Design review: an antibody Fv against a DUF1476 domain-containing protein

Target, the DUF1476 domain-containing protein from Rhizobiaceae: MADFRDRKKAMEDQYFQDAERTLKLKSRHDRLLAKWIAGLIGRDDVAGYADEITDARFKGGGDAGVLSKALADLQAAGHSISEQDVAAKMREFTVEAAEQL

Starting antibody Fv, heavy chain (HC) and light chain (LC), each numbered sequentially from its own first residue: VH: EVQLQQSGADLVKPGASVKLSCTASGFTLTKYNMHWVKQRPEQGLEWIGRIEPERGYIKYDPKFQGKATITTDTSSNTAYLQLSSLTSEDTAVYYCASNANVDGKPIWYWGQGTSVTVSS VL: DIQMTQSPASLSASVGETVTITCRASGNDPFALAWYQQKQGKSPQLLVYSRDKLADGVPSRFSGSGSGTQYSLKINSLQPEDFGSYYCQHELGFPWTFGGGTKLEIK

Folding the sequences together gives this model.
């Protein structure tokens, strides 16, 4: 009985640690992406732009919301970058963010 | 008809300033990015900078920082390029160009160019 | 800043020939590489955007290609209206930079 309860608690602790790691990964990814985009669009307030990217994540269904906002902002700045190219950069920033954890 | 109409040729003295204009017809200038491009005789194209009027973002090539000032006037649908402290190096044709992206496709409108000659 | 090294600086060709103009970017991130045509006394006009996409109204005899730091504009079966100057441009990030240009002349 105690041995089963200890195993259940260990599984629950691992689940929460994995979820926390995922949130840290997405947060770091969004900061890296925002810095890159802010430079491309001429936005001086990088921290404020990062908040907009984070907001798009929560309001836009995760990575899809971030991608949609990133693409729209780059196109409004006159860049001809494709959705595929933006998604590729997001994958690169995901790798970089994982290395920083 | 969609066009960008630029002001006429200017002959100016060294050390003076000049303000070039670029007026949009058939579209609202502030919904597009506005670029200025320099072309000296026997030389290629040089990007000066751009303004995105809707969001207020402006960038210059570092070579033109302090030389060029880009502005817009919404009421007249006109963009301006001011060049200060003119030298012979500023003798060139200057183009305005507006761009936007619609459904992932670029739209570009170019003005006809304005010749600026700096001579003593 | 990304610098663009364009070659050749000038090129002579006959109507009906195929020519290739190249650009090398100094940086690693040239997703938005464009090509422009400029005829004598006229403003530049967009030919290719995003490395390999033709602008509206551009004939299919024009094509762009490349990846990494190496890019090409190919013109198949040259027509009389194709003679003029050609510029590559890196437009992802500021400042935007142009190549030095290629003057394409009739032989």
């Amino acid at each position: 009985m105690a041995d089963f309860r200890d195993r259940k608690k260990a599984m629950e602790d691992q689940y929460f640690q994995d979820a926390e790691r995922t949130l840290k990964l997405k947060s770091r990814h969004d900061r890296l992406l925002a810095k890159w985009i802010a430079g491309l669009i001429g936005r001086d307030d990088v921290a404020g732009y990062a908040d907009e990217i984070t907001d798009a994540r929560f309001k836009g269904g995760g990575d899809a919301g971030v991608l949609s906002k990133a693409l729209a902002d780059l196109q409004a700045a006159g860049h001809s970058i494709s959705e595929q190219d933006v998604a590729a950069k997001m994958r690169e920033f995901t790798v970089e963010a994982a290395e920083q954890l | 008809e969609v066009q960008l109409q630029q002001s006429g040729a200017d002959l100016v003295k060294p050390g003076a300033s000049v303000k070039l204009s670029c007026t949009a017809s058939g579209f609202t200038l502030t919904k597009y990015n506005m670029h200025w491009v320099k072309q000296r005789p026997e030389q290629g194209l040089e990007w000066i900078g751009r303004i995105e009027p809707e969001r207020g973002y402006i960038k210059y090539d570092p070579k033109f920082q302090g030389k060029a000032t880009i502005t817009t006037d919404t009421s007249s649908n006109t963009a301006y390029l001011q060049l200060s402290s003119l030298t012979s190096e500023d003798t060139a044709v200057y183009y305005c160009a507006s761009n936007a992206n619609v459904d992932g496709k670029p739209i570009w409108y170019w003005g006809q160019g304005t010749s600026v000659t700096v001579s003593s | 800043d990304i610098q663009m090294t364009q070659s050749p600086a000038s090129l002579s060709a006959s109507v009906g020939e195929t020519v290739t103009i190249t650009c090398r970017a100094s940086g690693n991130d040239p997703f938005a590489l464009a090509w422009y045509q400029q005829k004598q006394g006229k403003s530049p006009q967009l030919l290719v955007y995003s490395r390999d996409k033709l602008a509206d109204g551009v004939p299919s005899r024009f094509s762009g290609s490349g990846s990494g730091t190496q890019y090409s504009l190919k013109i198949n079966s040259l027509q009389p209206e194709d003679f003029g100057s050609y510029y590559c441009q890196h437009e992802l990030g500021f400042p935007w930079t142009f190549g030095g240009g290629t003057k394409l002349e009739i032989k």

Every structure and every binding result below came out of a computer model; none was measured in the laboratory.

1. The first variant combined HC Glu52Leu, in CDR-H2, with LC Leu92Tyr, in CDR-L3. HC Glu52 had only grazed target Ala76 and Ala77, while LC Leu92 packed against target Leu40, His79 and Ile81. Binding was evaluated for the pair, which was predicted to help, and it became the best design so far. LC Tyr92 now hydrogen-bonded to target Trp36 and packed on Trp36 and Leu40, while HC Leu52 touched no more than the glutamate had. The likely reason is that tyrosine brought both an aromatic ring and a polar hydroxyl to a spot where leucine offered only grease, though the two changes were not separated.

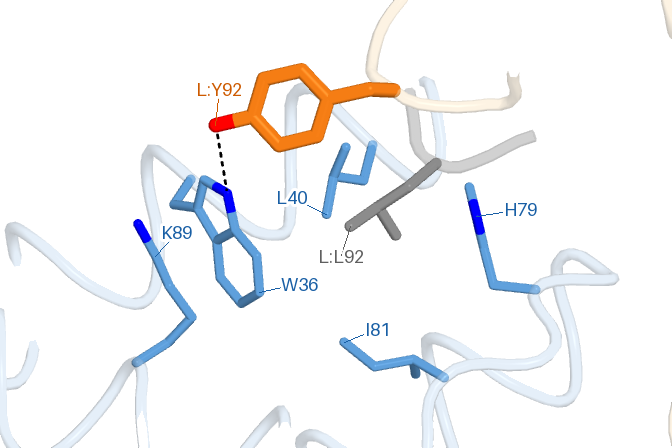
LC Leu92Tyr, with the old side chain in gray, the new one in orange and target residues Trp36, Leu40, His79, Ile81 and Lys89 in blue. These views use one predicted model apiece and draw its polar contacts as dashes; the description keeps to bonds found in a majority of the models.

2. Next came HC Asn101Ser in CDR-H3, with LC Tyr92Gln and LC Phe94Ala in CDR-L3. HC Asn101 had packed on target Gln75, LC Tyr92 had held Trp36 and Leu40, and LC Phe94 had covered Leu40, Ile41 and Gly42. In this variant the predicted bond with the target was far weaker than in the best design so far, which stayed unchanged. LC Gln92 kept only Leu40, LC Ala94 made no steady contact, and HC Ser101 did little more than brush Gln75 and His79. The salt bridge from LC Arg51 to target Asp85 also disappeared. Losing two aromatic side chains at once probably stripped away much of the nonpolar contact.

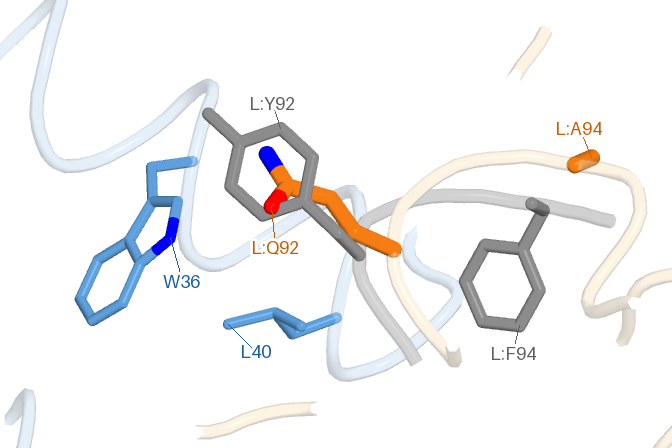
LC Phe94Ala and LC Tyr92Gln near target Trp36 and Leu40, with the old binder laid onto the new pose.

3. This variant carried HC Asn99Glu in CDR-H3, with LC Glu91Gln and LC Trp96Tyr in CDR-L3. HC Asn99 had used its side chain to hydrogen-bond to the backbone of target Gly78, and both light-chain residues had packed on target His79. Relative to the best design so far, the combination was predicted to be strongly detrimental to binding, and it was not carried forward. The model gave no trustworthy placement for the variant, so its new contacts could not be read. A negative charge in place of a neutral asparagine may have been unwelcome at position 99, but nothing here isolated it.

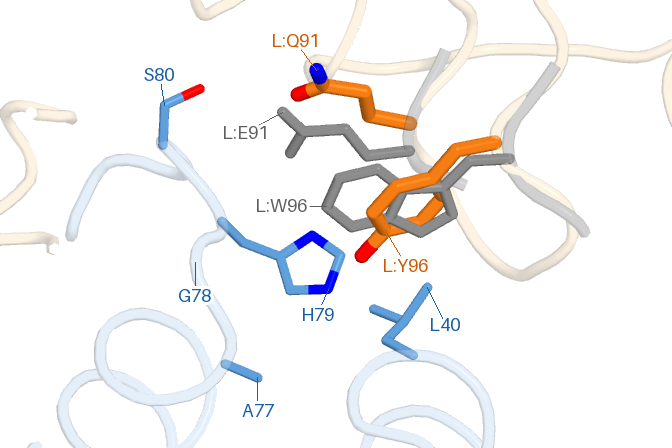
LC Glu91Gln and LC Trp96Tyr near target Leu40, Ala77, Gly78, His79 and Ser80, with the variant laid onto the earlier design's pose.

4. LC Glu91Gln was tried again, this time with LC Asp52Ser in CDR-L2. LC Glu91 packed on target His79, and LC Asp52 had no steady contact with the target. Binding was evaluated for the two changes together, which were predicted to help, and the variant became the best design so far. LC Gln91 now made a hydrogen bond to His79 through its own backbone, while LC Ser52 still touched nothing steadily. Because the new side chain did not make that bond, the contacts did not fully explain the gain.

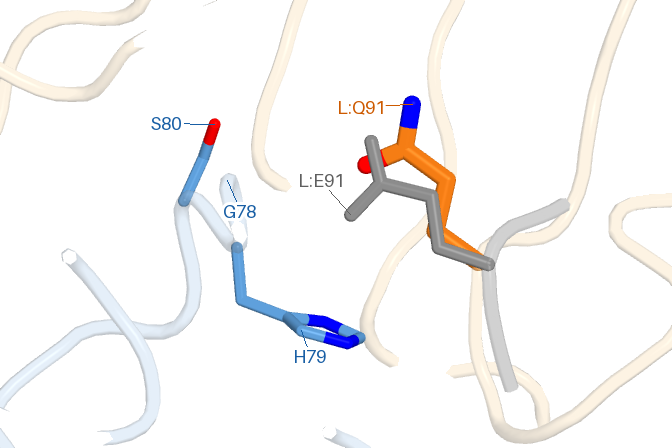
LC Glu91Gln near target Gly78, His79 and Ser80.

5. Two CDR-H3 changes followed, HC Asn101Val and HC Pro106Ser. HC Asn101 had packed on target Gln75 and hydrogen-bonded through its side chain to the backbone of His79; HC Pro106 had packed on Ser80. In this variant the predicted bond with the target was stronger than in the best design so far, and it took over that place. HC Val101 packed across Gln75, Gly78, His79 and Ser80, HC Ser106 only skimmed Ser80, and the backbone of HC Gly104 gained a hydrogen bond to Ser80. Broader nonpolar packing by valine may have outweighed the lost side-chain hydrogen bond.

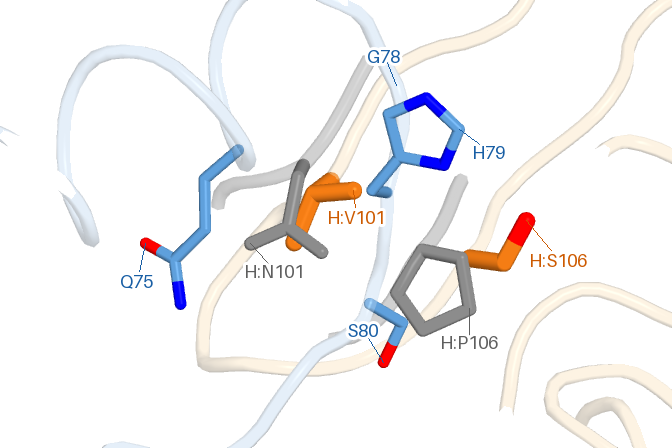
HC Asn101Val and HC Pro106Ser near target Gln75, Gly78, His79 and Ser80.

6. HC Ile107Arg, in CDR-H3, was paired with LC Tyr92Phe. HC Ile107 made no steady target contact, whereas LC Tyr92 hydrogen-bonded to target Trp36 and packed on Leu40. Relative to the best design so far, the pair was predicted to be strongly detrimental, and it was dropped. LC Phe92 still packed on Leu40 but had lost the hydrogen bond, as expected without a hydroxyl. HC Arg107 remained off the target, yet HC Tyr57 and HC Lys59 both let go of Gly42. The missing hydroxyl probably contributed, although the buildup of charge at HC 107 could not be ruled out.

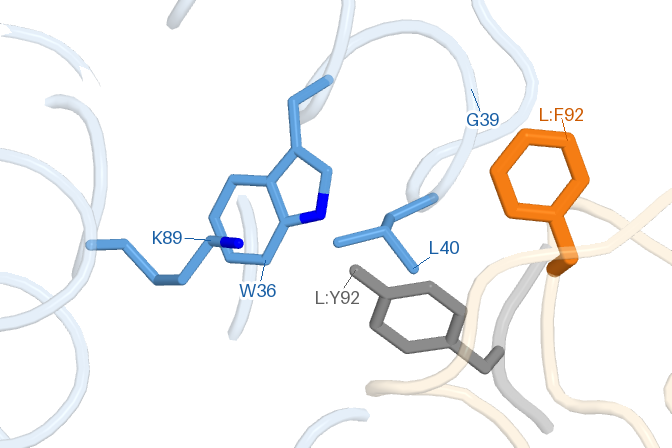
LC Tyr92Phe near target Trp36, Gly39, Leu40 and Lys89.

7. This variant joined HC Asn33Met, in CDR-H1, to HC Lys59Ile, in CDR-H2. The HC Asn33 side chain had hydrogen-bonded to the backbone of target Ala76 and packed on Ala77; HC Lys59 had packed on Gly42 and formed a salt bridge with Asp44. Binding was evaluated for the pair, which was predicted to hurt badly, so the best design so far stood. The binder shifted on the target. HC Met33 packed on Gly78, HC Ile59 barely met Gly39, and HC Arg55 lost its salt bridge with Asp73. Neither new side chain could replace the polar or charged bond it had displaced, which plausibly explains the loss.

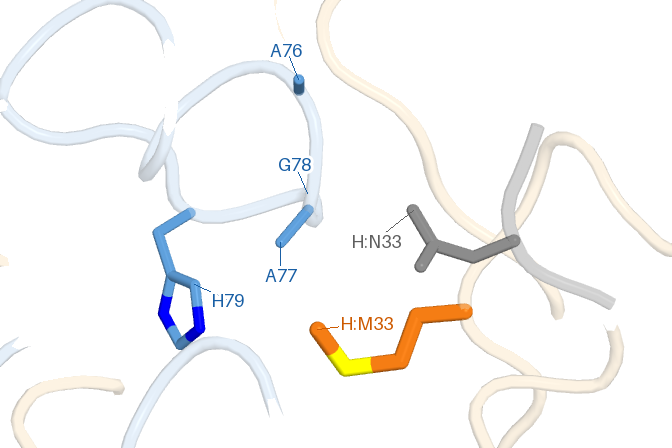
HC Asn33Met near target Ala76, Ala77, Gly78 and His79.

8. Three CDR-L1 changes were made together: LC Asp29Ile, LC Phe31Lys and LC Ala32Phe. LC Asp29 had no steady contact, LC Phe31 packed on target Trp36, Leu40 and Ile81, and LC Ala32 merely grazed His79. In this variant the predicted bond with the target was stronger than before, and it became the best design so far. LC Lys31 formed a salt bridge with target Asp85, LC Phe32 packed on Leu40 and His79, and LC Ile29 stayed clear of the target. The likely benefit was a positive charge facing an acid, with an aromatic ring beside it to keep the nonpolar contact.

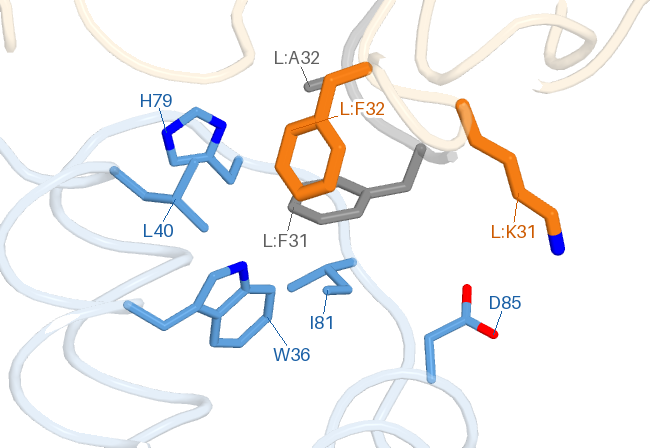
LC Phe31Lys and LC Ala32Phe near target Trp36, Leu40, His79, Ile81 and Asp85.

9. HC Lys105Ile, in CDR-H3, was combined with LC Phe94Tyr. HC Lys105 had only brushed target Ser80, while LC Phe94 packed on Ile41 and Gly42. Relative to the best design so far, the change was predicted to be strongly detrimental, and it was left behind. The binder settled in a different pose, with LC Tyr94 packing on target Gly61 and HC Ile105 touching nothing steadily. The extra hydroxyl may have suited the nonpolar site poorly, but the contacts did not show which change caused the move.

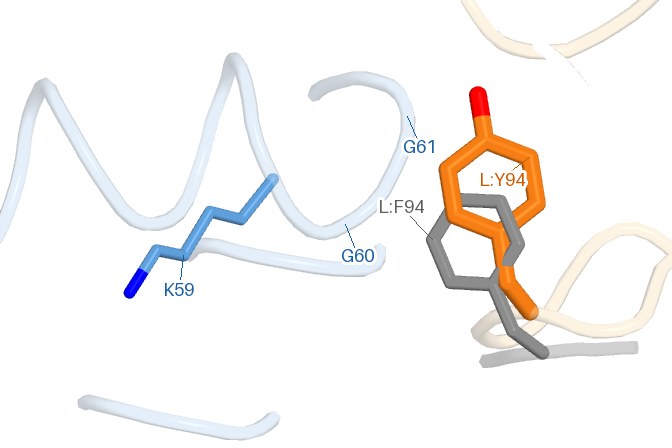
LC Phe94Tyr near target Lys59, Gly60 and Gly61, with the old binder laid onto the new pose.

10. HC Arg50Tyr, in CDR-H2, was tested with HC Asn99Asp, in CDR-H3. The HC Arg50 side chain had hydrogen-bonded to the backbone of target Ile41, and HC Asn99 lay lightly against Gly78. Binding was evaluated for the two together, which were predicted to hurt badly, and the best design so far was kept. The modelled placement was too uncertain to read new contacts. Loss of the arginine's hydrogen bond was a plausible cause, as was the acid introduced at HC 99.

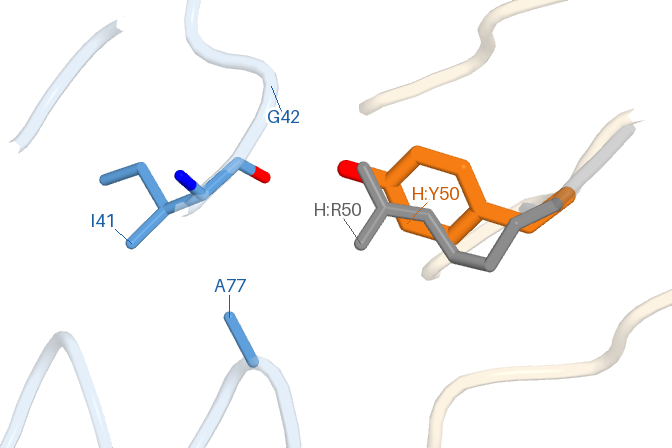
HC Arg50Tyr near target Ile41, Gly42 and Ala77, with the variant laid onto the earlier design's pose.

11. HC Arg55Tyr, in CDR-H2, was joined by LC Phe94Thr. HC Arg55 had formed a salt bridge with target Asp73, and LC Phe94 had packed on Ile41 and Gly42. In this variant the predicted bond with the target was far weaker than in the best design so far, which remained in place. HC Tyr55 packed on Ala76 instead, and LC Thr94 barely reached Gly39. New hydrogen bonds from HC Asn33 to the backbone of Ala77 and from HC Asn99 to that of Gly78 did not compensate. The probable cost was a lost charge pair, a lost aromatic ring, or both.

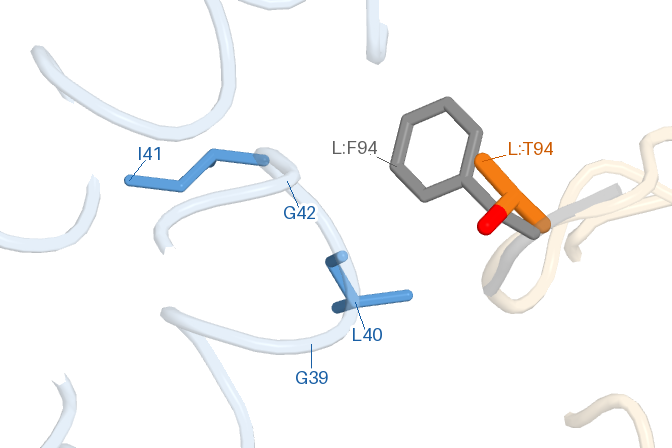
LC Phe94Thr near target Gly39, Leu40, Ile41 and Gly42.

12. HC Leu52Gln was paired with LC Phe32Ala. HC Leu52 only grazed target Ala76 and Ala77, while LC Phe32 packed on Leu40 and His79. Relative to the best design so far, the pair was predicted to be detrimental, and it was not adopted. HC Gln52 actually gained a side-chain hydrogen bond to the backbone of Ala76 and packed on Ala77, but LC Ala32 had no steady contact. The lost ring at LC 32 probably outweighed what the glutamine gained.

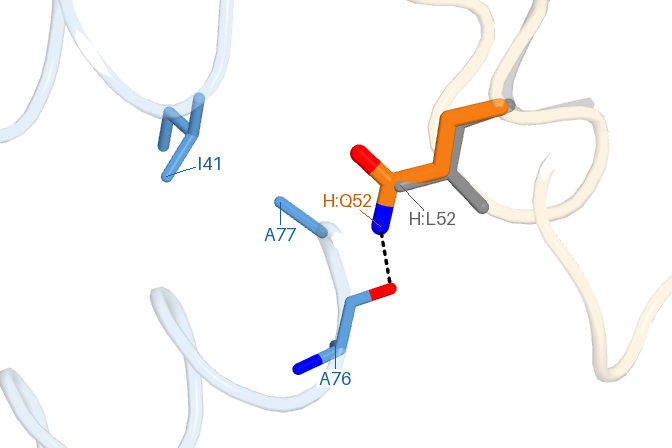
HC Leu52Gln near target Ile41, Ala76 and Ala77.

13. LC Phe32Asn was tried with LC Gly93Phe, in CDR-L3. LC Phe32 packed on target Leu40 and His79, and LC Gly93 lightly touched Gly39 and Leu40. Binding was evaluated for the pair, which was predicted neither to help nor to hurt, so the best design so far was retained. LC Asn32 packed on Ile81, while LC Phe93 packed on Trp36, Gly39 and Leu40. The new ring at LC 93 may have made up for the one removed at LC 32.

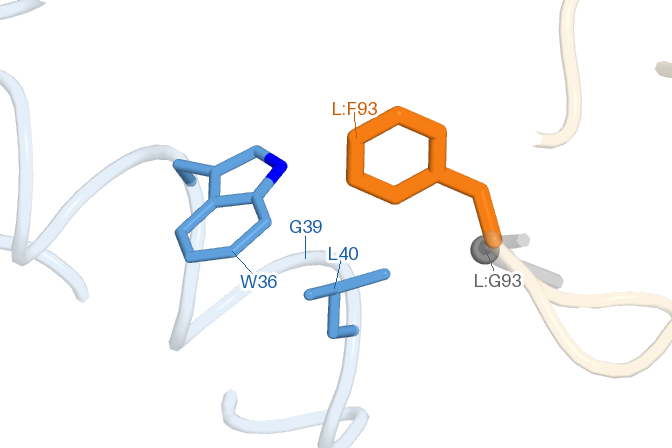
LC Gly93Phe near target Trp36, Gly39 and Leu40.

14. This variant held HC Tyr57Met, in CDR-H2, with LC Phe32Tyr and LC Tyr92Thr. HC Tyr57 packed on target Ile41, Gly42 and Arg43 and hydrogen-bonded to Arg43; LC Phe32 covered Leu40 and His79; LC Tyr92 packed on Trp36 and Leu40 and hydrogen-bonded to Trp36. In this variant the predicted bond with the target was weaker than in the best design so far, which was kept. HC Met57 still packed on Ile41 and Arg43 but without the hydrogen bond, LC Tyr32 turned to Leu40 and Ile81, and LC Thr92 only skimmed Gly39 and Leu40. Losing the tyrosines' combined ring and hydroxyl contacts probably mattered most.

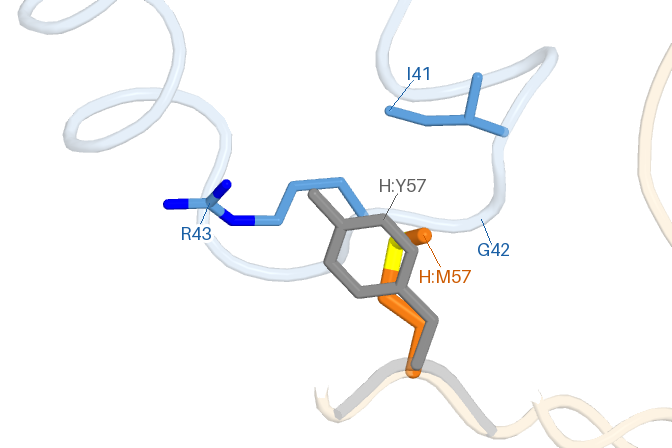
HC Tyr57Met near target Ile41, Gly42 and Arg43.

15. Three heavy-chain changes came together: HC Asn33Arg, HC Arg55Asn and HC Lys59Tyr. HC Asn33 had bonded to the backbone of target Ala76, HC Arg55 had paired with Asp73, and HC Lys59 had paired with Asp44. Relative to the best design so far, this combination was predicted to be strongly detrimental, and it was set aside. No dependable placement emerged, so the new contacts stayed unknown. Removing two positive charges that faced acids was a likely contributor.

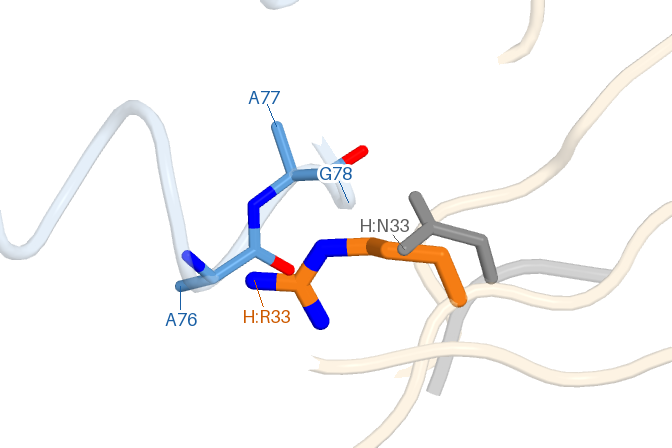
HC Asn33Arg near target Ala76, Ala77 and Gly78.

16. LC Ser50Lys, in CDR-L2, was combined with LC Phe94Thr. The LC Ser50 side chain had hydrogen-bonded to the backbone of target Ser80, and LC Phe94 packed on Ile41 and Gly42. Binding was evaluated for the pair, which was predicted to hurt badly, and the best design so far did not change. LC Lys50 formed a salt bridge with Asp85, but LC Lys31 lost its own bridge to that residue, and LC Thr94 barely met Gly39. The new lysine thus seemed to replace an existing charge pair rather than add one, while the phenylalanine's packing was lost.

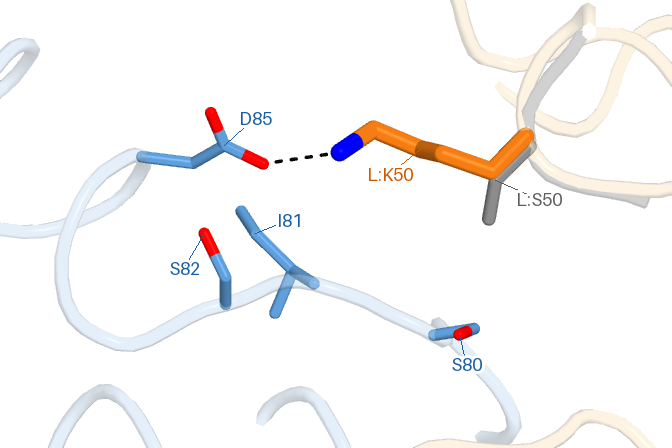
LC Ser50Lys near target Ser80, Ile81, Ser82 and Asp85.

17. HC Asn33Ser was paired with HC Tyr57Val. HC Asn33 had hydrogen-bonded through its side chain to the backbone of target Ala76, and HC Tyr57 had packed on Ile41, Gly42 and Arg43 with a hydrogen bond to Arg43. In this variant the predicted bond with the target was far weaker than in the best design so far, which carried on. HC Ser33 met Ala76 only backbone to backbone, and HC Val57 packed on Gly42 alone. HC Arg55 left Asp73 for target Glu52. Valine's smaller, nonpolar side chain could not replace tyrosine's bond, a likely part of the loss.

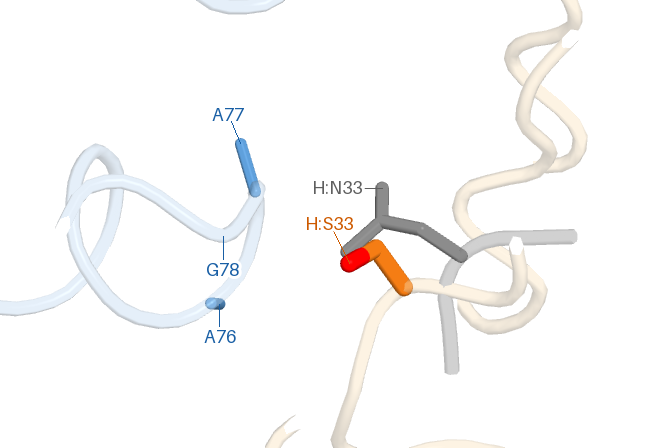
HC Asn33Ser near target Ala76, Ala77 and Gly78.

18. HC Leu52Lys was tested with HC Ser106Lys. HC Leu52 grazed target Ala76 and Ala77, and HC Ser106 grazed Ser80. Relative to the best design so far, the pair was predicted to be detrimental, and it was not carried forward. HC Lys52 packed on Ala76 and HC Lys106 hydrogen-bonded to the backbone of Gly78, yet HC Arg55 lost Asp73 and sat close to target Arg43, a like charge. The added positive charges may have disturbed the existing pairing.

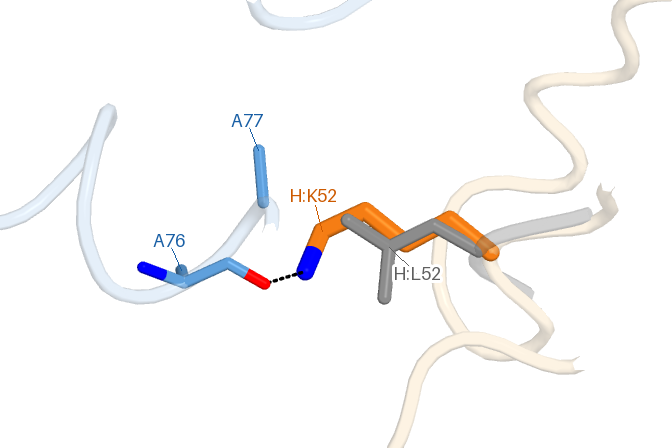
HC Leu52Lys near target Ala76 and Ala77.

The overall best was therefore the variant from the eighth paragraph, predicted to bind far better than the starting design: VH: EVQLQQSGADLVKPGASVKLSCTASGFTLTKYNMHWVKQRPEQGLEWIGRILPERGYIKYDPKFQGKATITTDTSSNTAYLQLSSLTSEDTAVYYCASNAVVDGKSIWYWGQGTSVTVSS VL: DIQMTQSPASLSASVGETVTITCRASGNIPKFLAWYQQKQGKSPQLLVYSRSKLADGVPSRFSGSGSGTQYSLKINSLQPEDFGSYYCQHQYGFPWTFGGGTKLEIK

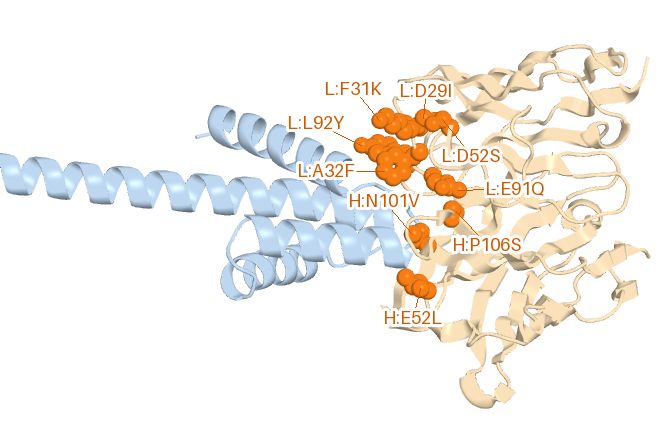
The whole final complex, with the target in pale blue, the binder in pale orange and the side chains that differ from the start as orange spheres.

What this target wanted, according to the predictions, was a nonpolar, largely aromatic light-chain surface flanked by well-placed polar and charged groups. Changes were always made in combination, so each lesson about a single position is provisional.

On the light chain, the predictions favored Tyr92, for its ring and its hydrogen bond to target Trp36, and Phe94 against Ile41 and Gly42; every variant that replaced either one fared worse. Phe32 was also favored, though asparagine there was tolerated when LC 93 became phenylalanine. Lys31 suited target Asp85, and a second lysine at LC 50 brought no evident benefit.

On the heavy chain, the predictions favored keeping Asn33 and Arg50 for their bonds to the target backbone, Arg55 and Lys59 opposite Asp73 and Asp44, and Tyr57 beside Arg43. A compact nonpolar residue at HC 101, such as valine, suited the Gln75 to Ser80 stretch better than serine or asparagine appeared to. Leucine at HC 52 was the safer choice, since glutamine and lysine gained contacts there without a predicted benefit. The main things to avoid were trimming the aromatic residues, removing the positive charges that faced acids, and adding new charges where they might disturb those pairs.